# Nanobody edits against a DUF4136 domain-containing protein

The site on this DUF4136 domain-containing protein, from a Cyclobacteriaceae bacterium, poses a mixed chemical problem. Its largely helical surface places leucines beside a lysine, an aspartate and several glutamines, so a binder has to cover a nonpolar patch while offering partners to the polar groups it shields from water. All structures and binding outcomes described here are computed, and none is measured.

Target sequence: MNYKYPLADEKLRSLLMLCLATLLFSCMSQTPHYNYADGNANQYFVTAFSLQYVPVKPEESSTGMYSGGEPAEIQLTQKQFNDLRQLFEKAISATSSHITDRVKMSGQVTRTTTSDTVMIILQPNAPEQIALESALKGLLGK

Starting nanobody: QVQLVESGGGLVQVGGSLRLSCVVSGSDFDFAELGWYRQAPGKRREMVADISFLGGTDYAGSVKGRFTISRDNAKKTSYLQMNNVKPEDTGVYYCRLYLGRAYWGQGTQVTVSS

Structure prediction before any mutation:
């Protein structure tokens, strides 16, 4: 009988089980949350399960007169989240549409995971901004 | 108010084809998840197919390769193309729209005869 490293084999099994556990934990913890802030600072929050709209209220506006409307929240199906995720990730990857400072009518995209936060600013009327805003508004019935 | 109106049901022979349509009004169709469900007599309503707003599809295992869901956003219409139908495909077919909550049509009867 040839034991090709029975002690190493036992440590290898333990390491593989630990690696598998950490990989599974990492996958579960890597589901991103997204935020979009439009040019008026109304905010959209997206999780795997929900889309929430948090509008600017008149008392928060610079003139005291602007309102982003009513807050709203809907539950998302897995397919709806996956589609929104595609639009957010396209916006994040589209470096030619990014600008460094917020300007009038720009949009800000934030992606948050347990390990990092990515923030980019989309120039006004970028195709990625138009697609993302259309989907966020359309899903809420705005 | 949201309305879903199914059409295209009827009698079809085993191995035949049928196309179901669902016209939607009163909703933002473009971003909804659309689906088709069916219910045979004495059985629970079951998912047949669904399609996301970017076009991702899922099918029940019993219809995969035979049925195709599609959407036409300009016409606000969901389609179920049923090919190579079997007796077990008999039932009432319901259109579903999901946008924050589920909305259902009244159903259309499909009967597969030999």
């Amino acid at each position: 009988m040839n034991y090709k490293y029975p002690l190493a084999d036992e440590k290898l099994r333990s390491l593989l089980m630990l690696c598998l556990a950490t990989l599974l934990f990492s996958c579960m913890s890597q589901t991103p949350h997204y935020n979009y802030a439009d040019g008026n600072a109304n905010q959209y929050f997206v999780t795997a399960f929900s889309l929430q709209y948090v509008p600017v209220k008149p008392e928060e506006s610079s003139t005291g007169m602007y309102s982003g409307g009513e807050p709203a929240e809907i539950q998302l199906t897995q397919k709806q989240f996956n589609d929104l995720r595609q639009l957010f990730e396209k916006a994040i990857s589209a470096t030619s549409s990014h600008i460094t400072d917020r300007v009038k009518m720009s949009g800000q995209v934030t992606r948050t995971t347990t390990s990092d936060t990515v923030m980019i600013i989309l120039q006004p009327n970028a195709p990625e901004q138009i697609a993302l805003e259309s989907a966020l508004k359309g899903l809420l019935g705005k | 108010q949201v309305q879903l109106v199914e059409s295209g049901g009827g009698l079809v022979q085993v191995g035949g084809s049928l196309r179901l349509s669902c016209v939607v009004s009163g909703s933002d169709f473009d971003f909804a998840e659309l689906g088709w469900y069916r219910q045979a007599p004495g059985k629970r309503r079951e998912m047949v197919a669904d399609i996301s707003f970017l076009g991702g599809t899922d099918y029940a295992g019993s219809v995969k390769g035979r049925f195709t869901i599609s959407r036409d956003n300009a016409k606000k219409t969901s389609y179920l193309q049923m090919n190579n139908v079997k007796p077990e495909d008999t039932g009432v077919y319901y259109c579903r729209l999901y946008l924050g909550r589920a909305y259902w049509g009244q159903g259309t009867q499909v009967t597969v005869s030999s």

Numbering is sequential along each chain and follows no antibody scheme. In the starting model, binder residues Phe31, Phe53, Leu54 and Leu99 cover the nonpolar patch around target Leu87, Ala135 and Leu139. On the polar side, binder Asp50 and Asp58 form salt bridges with target Lys79, while binder Glu33 and Ser52 hydrogen-bond to target Thr77 and Asp83, respectively. Each variant is compared with the reference, the best design up to that point.

## Leu54 to Tyr

Changing binder Leu54 to Tyr is predicted to weaken binding greatly. In the reference, this CDR2 leucine lies against target Asp83, Gln86 and Leu87, and its backbone hydrogen-bonds to Asp83. With tyrosine, the nanobody cannot be placed reliably on the target, perhaps because the long, rigid ring fits poorly against this helix.

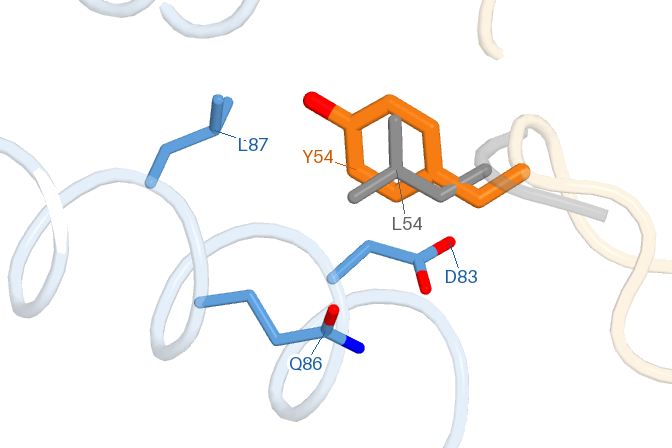
Leu54 to Tyr, with the old side chain in gray, the new one in orange and target Asp83, Gln86 and Leu87 in blue. Here and below, any dashes link polar atoms that lie close in one sampled model; the text goes by what most predictions agree on, which may be fewer bonds.

## Leu54 to Thr

The Leu54 to Thr variant underperforms the reference by a wide margin in silico. No dependable complex emerges, so its contacts cannot be read. Threonine is shorter and more polar than leucine, and probably cannot reproduce the nonpolar contact with target Leu87.

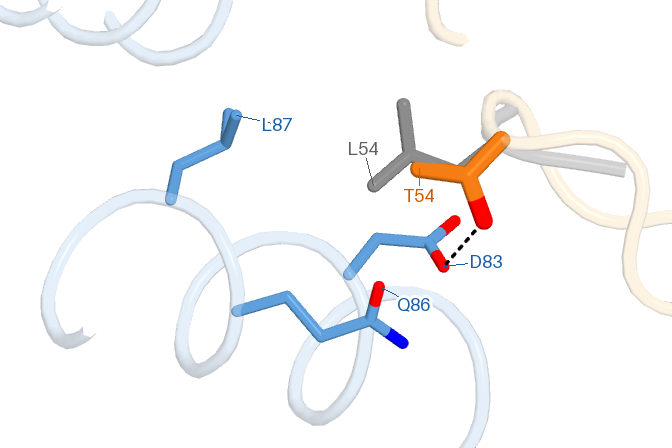
Leu54 to Thr beside target Asp83, Gln86 and Leu87.

## Leu99 to Ile

In CDR3, Leu99 to Ile is predicted to strengthen binding. Both isomers rest against target Leu139, but binder Phe53 now also reaches target Leu84. Moving the side-chain branch nearer the backbone may let the neighboring nonpolar groups settle more closely together. This variant becomes the reference.

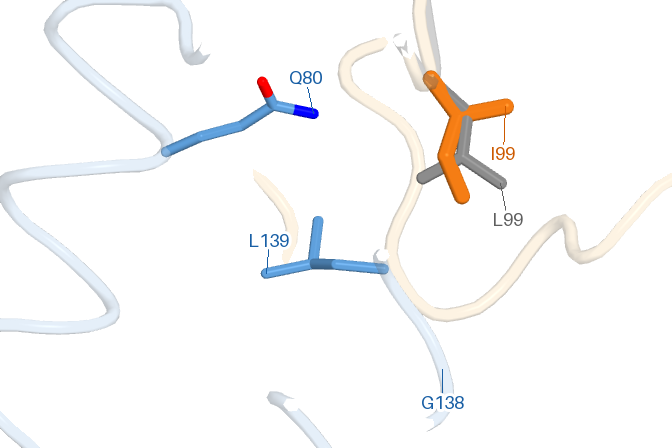
Leu99 to Ile with target Gln80, Gly138 and Leu139.

## Phe31 to His and Ile99 to Phe

Together, Phe31 to His and Ile99 to Phe underperform severely in silico. In the reference, Phe31 of CDR1 covers target Ser134, Ala135, Gly138 and Leu139, sharing that leucine with binder Ile99. The variant has no trustworthy binding mode. A more polar ring at 31 or a bulkier group at 99 could disturb this cluster, but their effects cannot be separated.

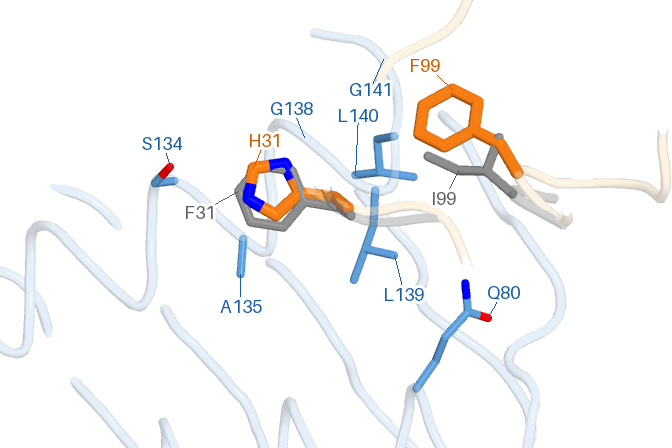
Phe31 to His and Ile99 to Phe, overlaid on the reference pose near target Ser134, Ala135, Gly138 and Leu139.

## Leu54 to His and Ile99 to His

Pairing Leu54 to His with Ile99 to His is predicted to weaken binding sharply. The position of the nanobody becomes uncertain. Both edits put a polar ring where an aliphatic side chain meets a target leucine, Leu87 for the first and Leu139 for the second, so either or both could be responsible.

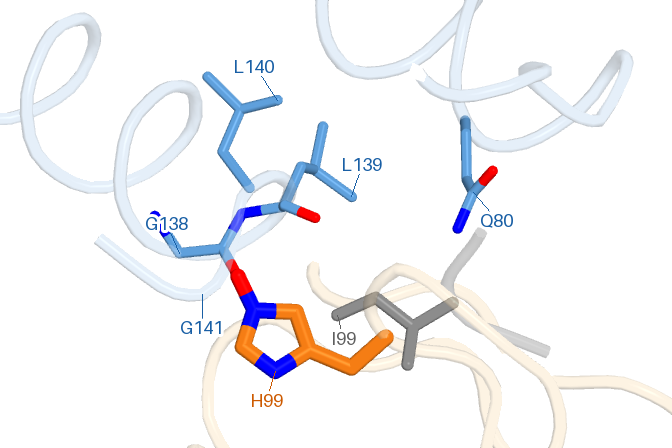
Ile99 to His near target Gln80, Gly138 and Leu139.

## Leu54 to Phe

With Leu54 to Phe, the design strongly underperforms in silico. Phenylalanine keeps the backbone hydrogen bond to target Asp83 and still lies against Asp83, Gln86 and Leu87. The losses appear elsewhere: binder Asp28, Asp50 and Phe53 lose close contact with target Gly138, Lys79 and Leu84, respectively. The larger ring seems to be accommodated by shifting the rest of the interface, which suggests that hydrophobicity alone is insufficient here.

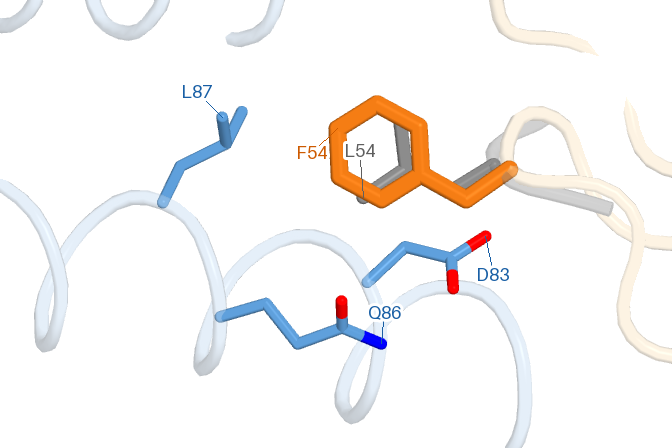
Leu54 to Phe alongside target Asp83, Gln86 and Leu87.

## Glu33 to Leu

The CDR1 edit Glu33 to Leu is predicted to weaken binding substantially. Glutamate hydrogen-bonds to target Thr77 and lies against Lys79, whereas the leucine variant yields no credible complex. Leucine offers similar bulk, so the likely losses are the hydrogen bond and a negative charge near the lysine.

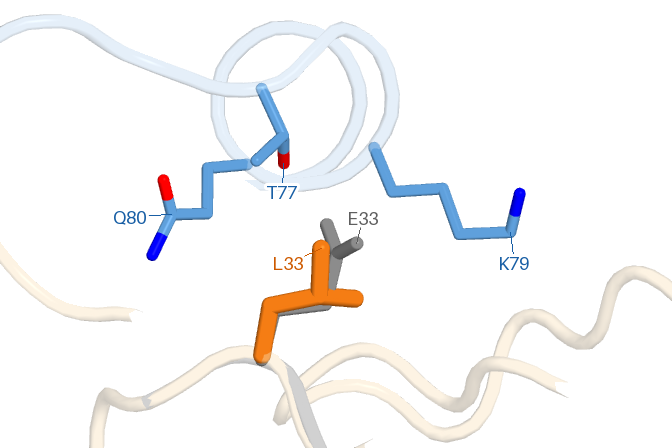
Glu33 to Leu, superimposed on the reference pose with target Thr77, Lys79 and Gln80.

## Glu33 to Ala

Glu33 to Ala underperforms heavily in silico, and its bound arrangement is unresolved. Alanine is too small to crowd target Thr77 or Lys79, so a clash is an unlikely explanation. Taken with the leucine result, this points to a need for the carboxylate that both replacements lack.

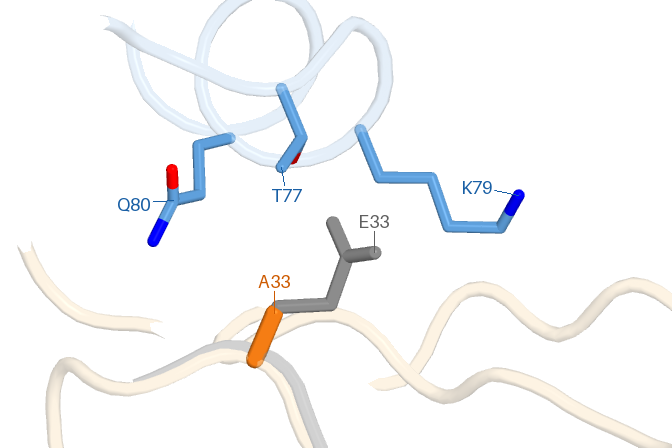
Glu33 to Ala, superimposed on the reference pose with target Thr77, Lys79 and Gln80.

## Asp28 to Asn and Asp58 to Ser

The variant combining Asp28 to Asn and Asp58 to Ser outperforms the reference in silico. In CDR1, Asn28 keeps the contact with target Gly138 and adds a hydrogen bond to its backbone, plausibly because an amide can donate a hydrogen bond where a carboxylate cannot. In CDR2, Ser58 replaces the salt bridge to target Lys79 with a hydrogen bond. Neither edit is tested alone, so the gain belongs to the pair, and both are carried forward.

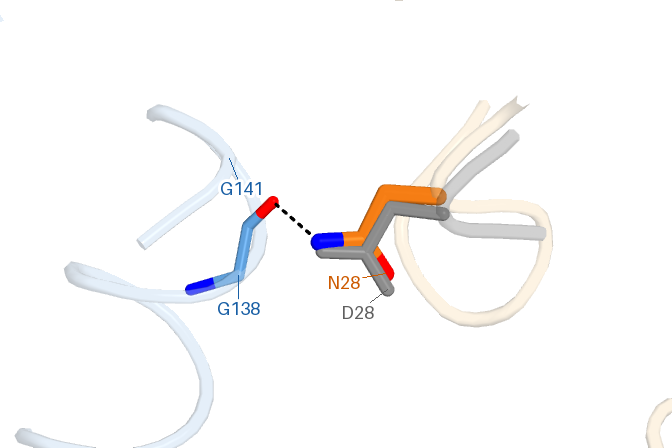
Asp28 to Asn beside target Gly138 and Gly141.

## Leu54 to Ala and Ile99 to Met

Introducing Leu54 to Ala with Ile99 to Met is predicted to weaken binding greatly. No well-defined complex results. Alanine removes most of the side chain facing target Gln86 and Leu87, while methionine puts a more flexible chain beside target Leu139. Either could loosen the fit, and their shares are unknown.

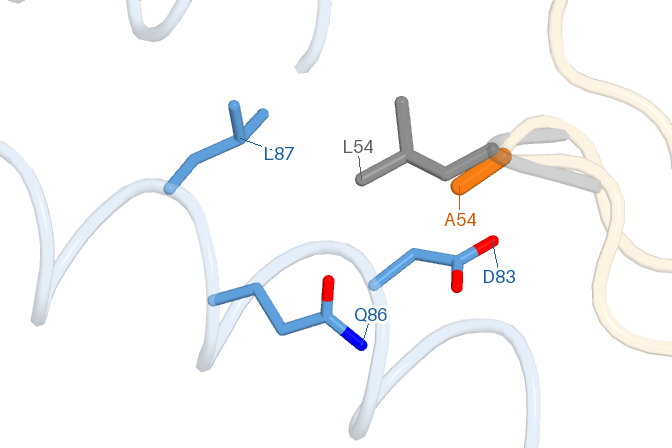
Leu54 to Ala with target Asp83, Gln86 and Leu87.

## Asp50 to Gly

The CDR2 edit Asp50 to Gly leaves the design underperforming badly in silico. It removes the salt bridge to target Lys79, and the nanobody no longer has a reliable placement. With serine now at binder position 58, the lysine may depend more on Asp50 for charge compensation. Glycine could also make the local backbone too flexible.

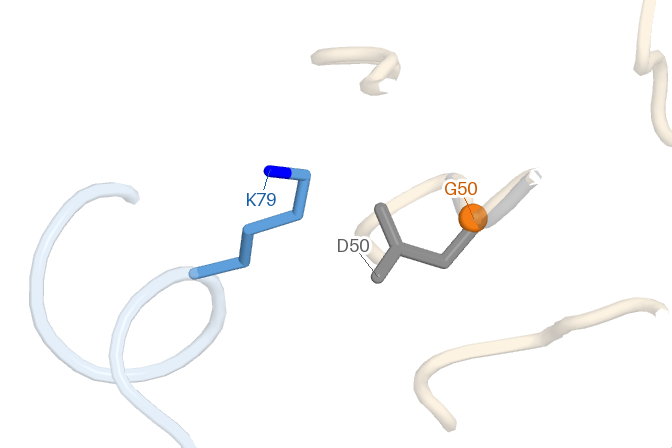
Asp50 to Gly, overlaid on the reference pose beside target Lys79.

## Thr57 to Trp

Thr57 to Trp performs about level with the reference in silico. Either residue at this CDR2 position only grazes target Lys79, which probably explains why so much added bulk matters so little. Binder Phe53 loses its contact with target Leu87 without an evident net cost. The edit is not retained.

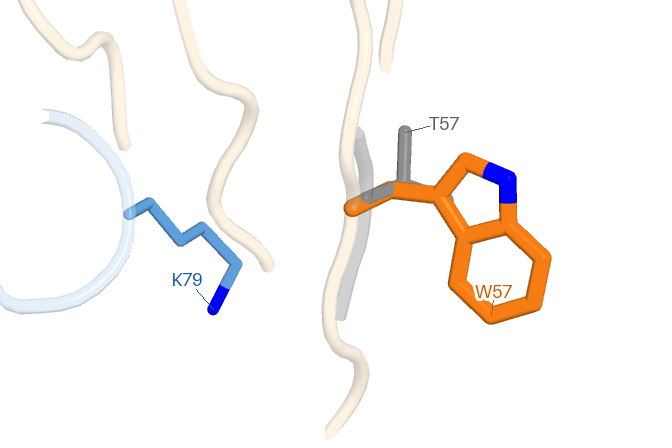
Thr57 to Trp near target Lys79.

## Gly56 to His

Changing Gly56 to His in CDR2 is predicted to strengthen binding. Glycine makes only glancing contact with target Lys79, and histidine extends that light touch to Asp83 and Gln86. A polar ring may suit this polar rim, but such faint contacts do not clearly explain the gain. His56 joins the reference.

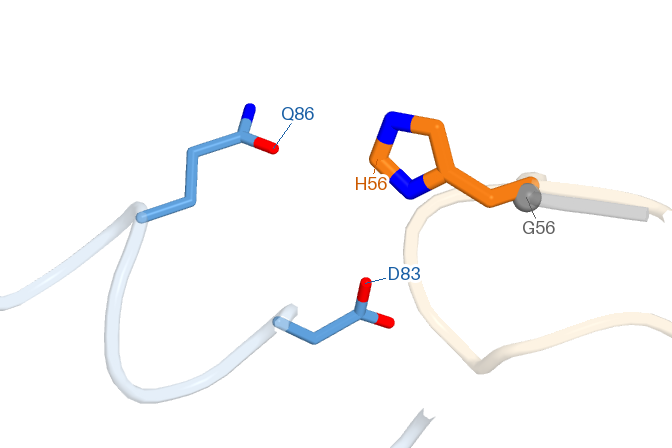
Gly56 to His near target Asp83 and Gln86.

## Ile99 to Ser

In silico, Ile99 to Ser underperforms by a large margin. Where isoleucine sits firmly against target Leu139, serine merely brushes Gly138 and Leu139. Binder Phe53 gains contact with target Leu139 but loses Leu84, and target Gln80 loses both its contact with binder Glu33 and its hydrogen bond to the backbone of binder Tyr98. Nonpolar bulk at 99 thus appears to hold neighboring interactions in place.

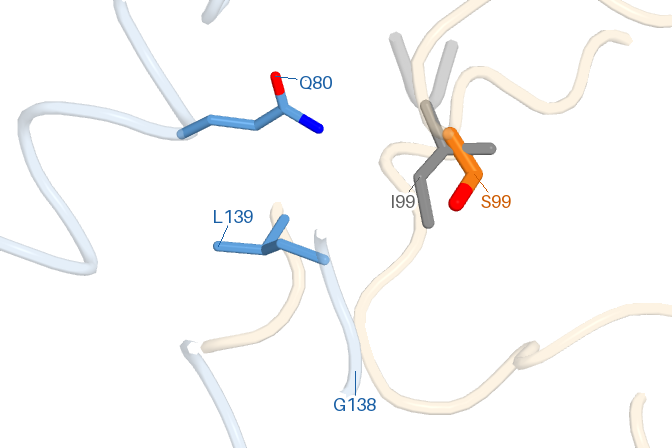
Ile99 to Ser with target Gln80, Gly138 and Leu139.

## Phe31 to Leu and Leu54 to Pro

The combination of Phe31 to Leu and Leu54 to Pro is predicted to weaken binding severely. The modelled complex is too uncertain to interpret. Leucine offers less surface to the target helix around Ala135, and proline lacks the backbone NH needed to donate a hydrogen bond to target Asp83. Both are plausible causes, and neither is isolated.

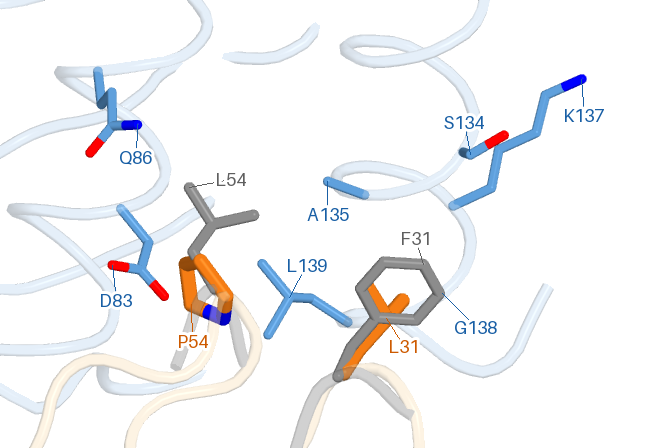
Phe31 to Leu and Leu54 to Pro, overlaid on the reference pose near target Asp83, Gln86, Ala135 and Leu139.

## Phe31 to Ile

The Phe31 to Ile variant greatly underperforms the reference in silico. Isoleucine still meets target Ala135, Gly138 and Leu139 but no longer reaches Ser134. Binder Asn28 also loses its hydrogen bond and contact with target Gly138, and binder Phe53 parts from target Leu84. The broad, flat ring probably seats CDR1 along this helix in a way that a smaller branched group cannot.

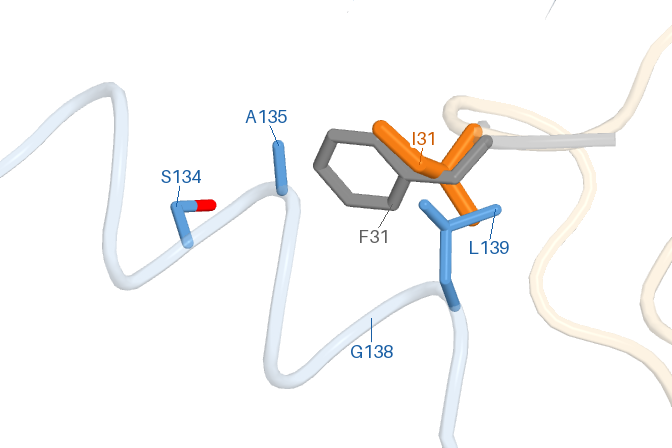
Phe31 to Ile beside target Ser134, Ala135, Gly138 and Leu139.

## Ser52 to Tyr

Ser52 to Tyr, in CDR2, is predicted to weaken binding sharply. Serine fits against target Lys79 while hydrogen-bonding to Asp83, and the tyrosine variant finds no convincing bound position. Tyrosine also has a hydroxyl, but carries it much farther from the backbone, on a ring that is probably too large for this space.

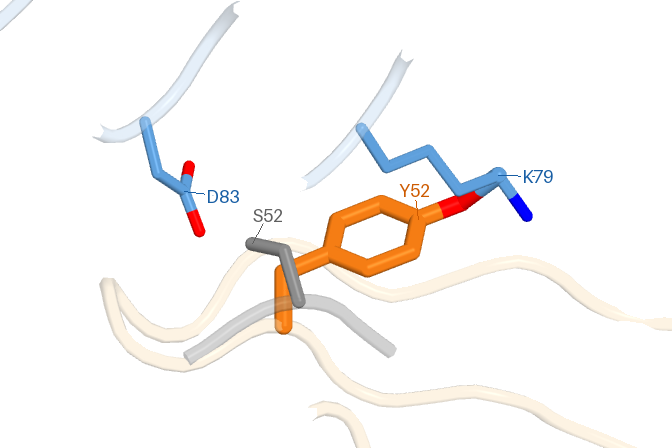
Ser52 to Tyr with target Lys79 and Asp83.

## The resulting design

The best design overall carries Asp28 to Asn, Gly56 to His, Asp58 to Ser and Leu99 to Ile. It far outperforms the starting nanobody in silico, and its interface is predicted with confidence.

Final nanobody: QVQLVESGGGLVQVGGSLRLSCVVSGSNFDFAELGWYRQAPGKRREMVADISFLGHTSYAGSVKGRFTISRDNAKKTSYLQMNNVKPEDTGVYYCRLYIGRAYWGQGTQVTVSS

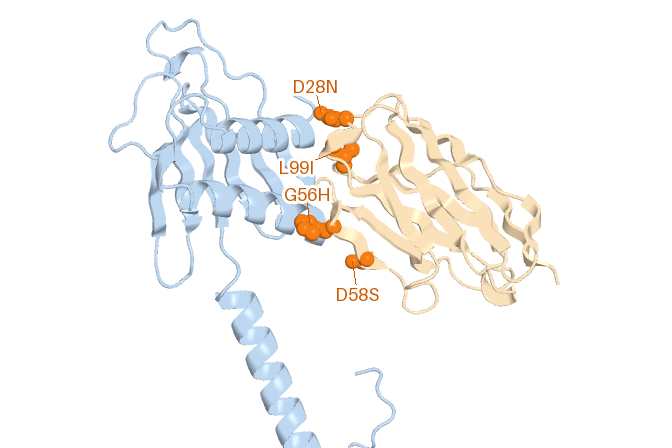
The final complex, with the target in pale blue, the binder in pale orange and the side chains that differ from the start as orange spheres.

## What the predictions favor

Over the target's nonpolar patch, the predictions favor closely fitted hydrophobic side chains on the binder: phenylalanine at 31, leucine at 54 and isoleucine at 99. Binder Phe53, which is never edited, completes this cluster against target Leu84, Leu87 and Ala135. Shape appears to matter, since even the hydrophobic replacements Ile31 and Phe54 are predicted to weaken binding greatly.

On the polar side, the models favor acidic binder residues at 33 and 50, facing target Thr77 and Lys79, and a small hydrogen-bonding side chain at 52, facing target Asp83. The binder backbone also contributes, bonding to target Asp83 from positions 53 and 54 and to target Gln80 from Tyr98. The rim allows more change, with neutral polar Asn28 and Ser58 favored as a pair, histidine preferred to glycine at 56, and no benefit from tryptophan at 57.

The predictions argue against removing the carboxylate at 33 or 50, placing a large ring at 52 or 54, giving up the phenyl ring at 31, or putting a small polar residue at 54 or 99.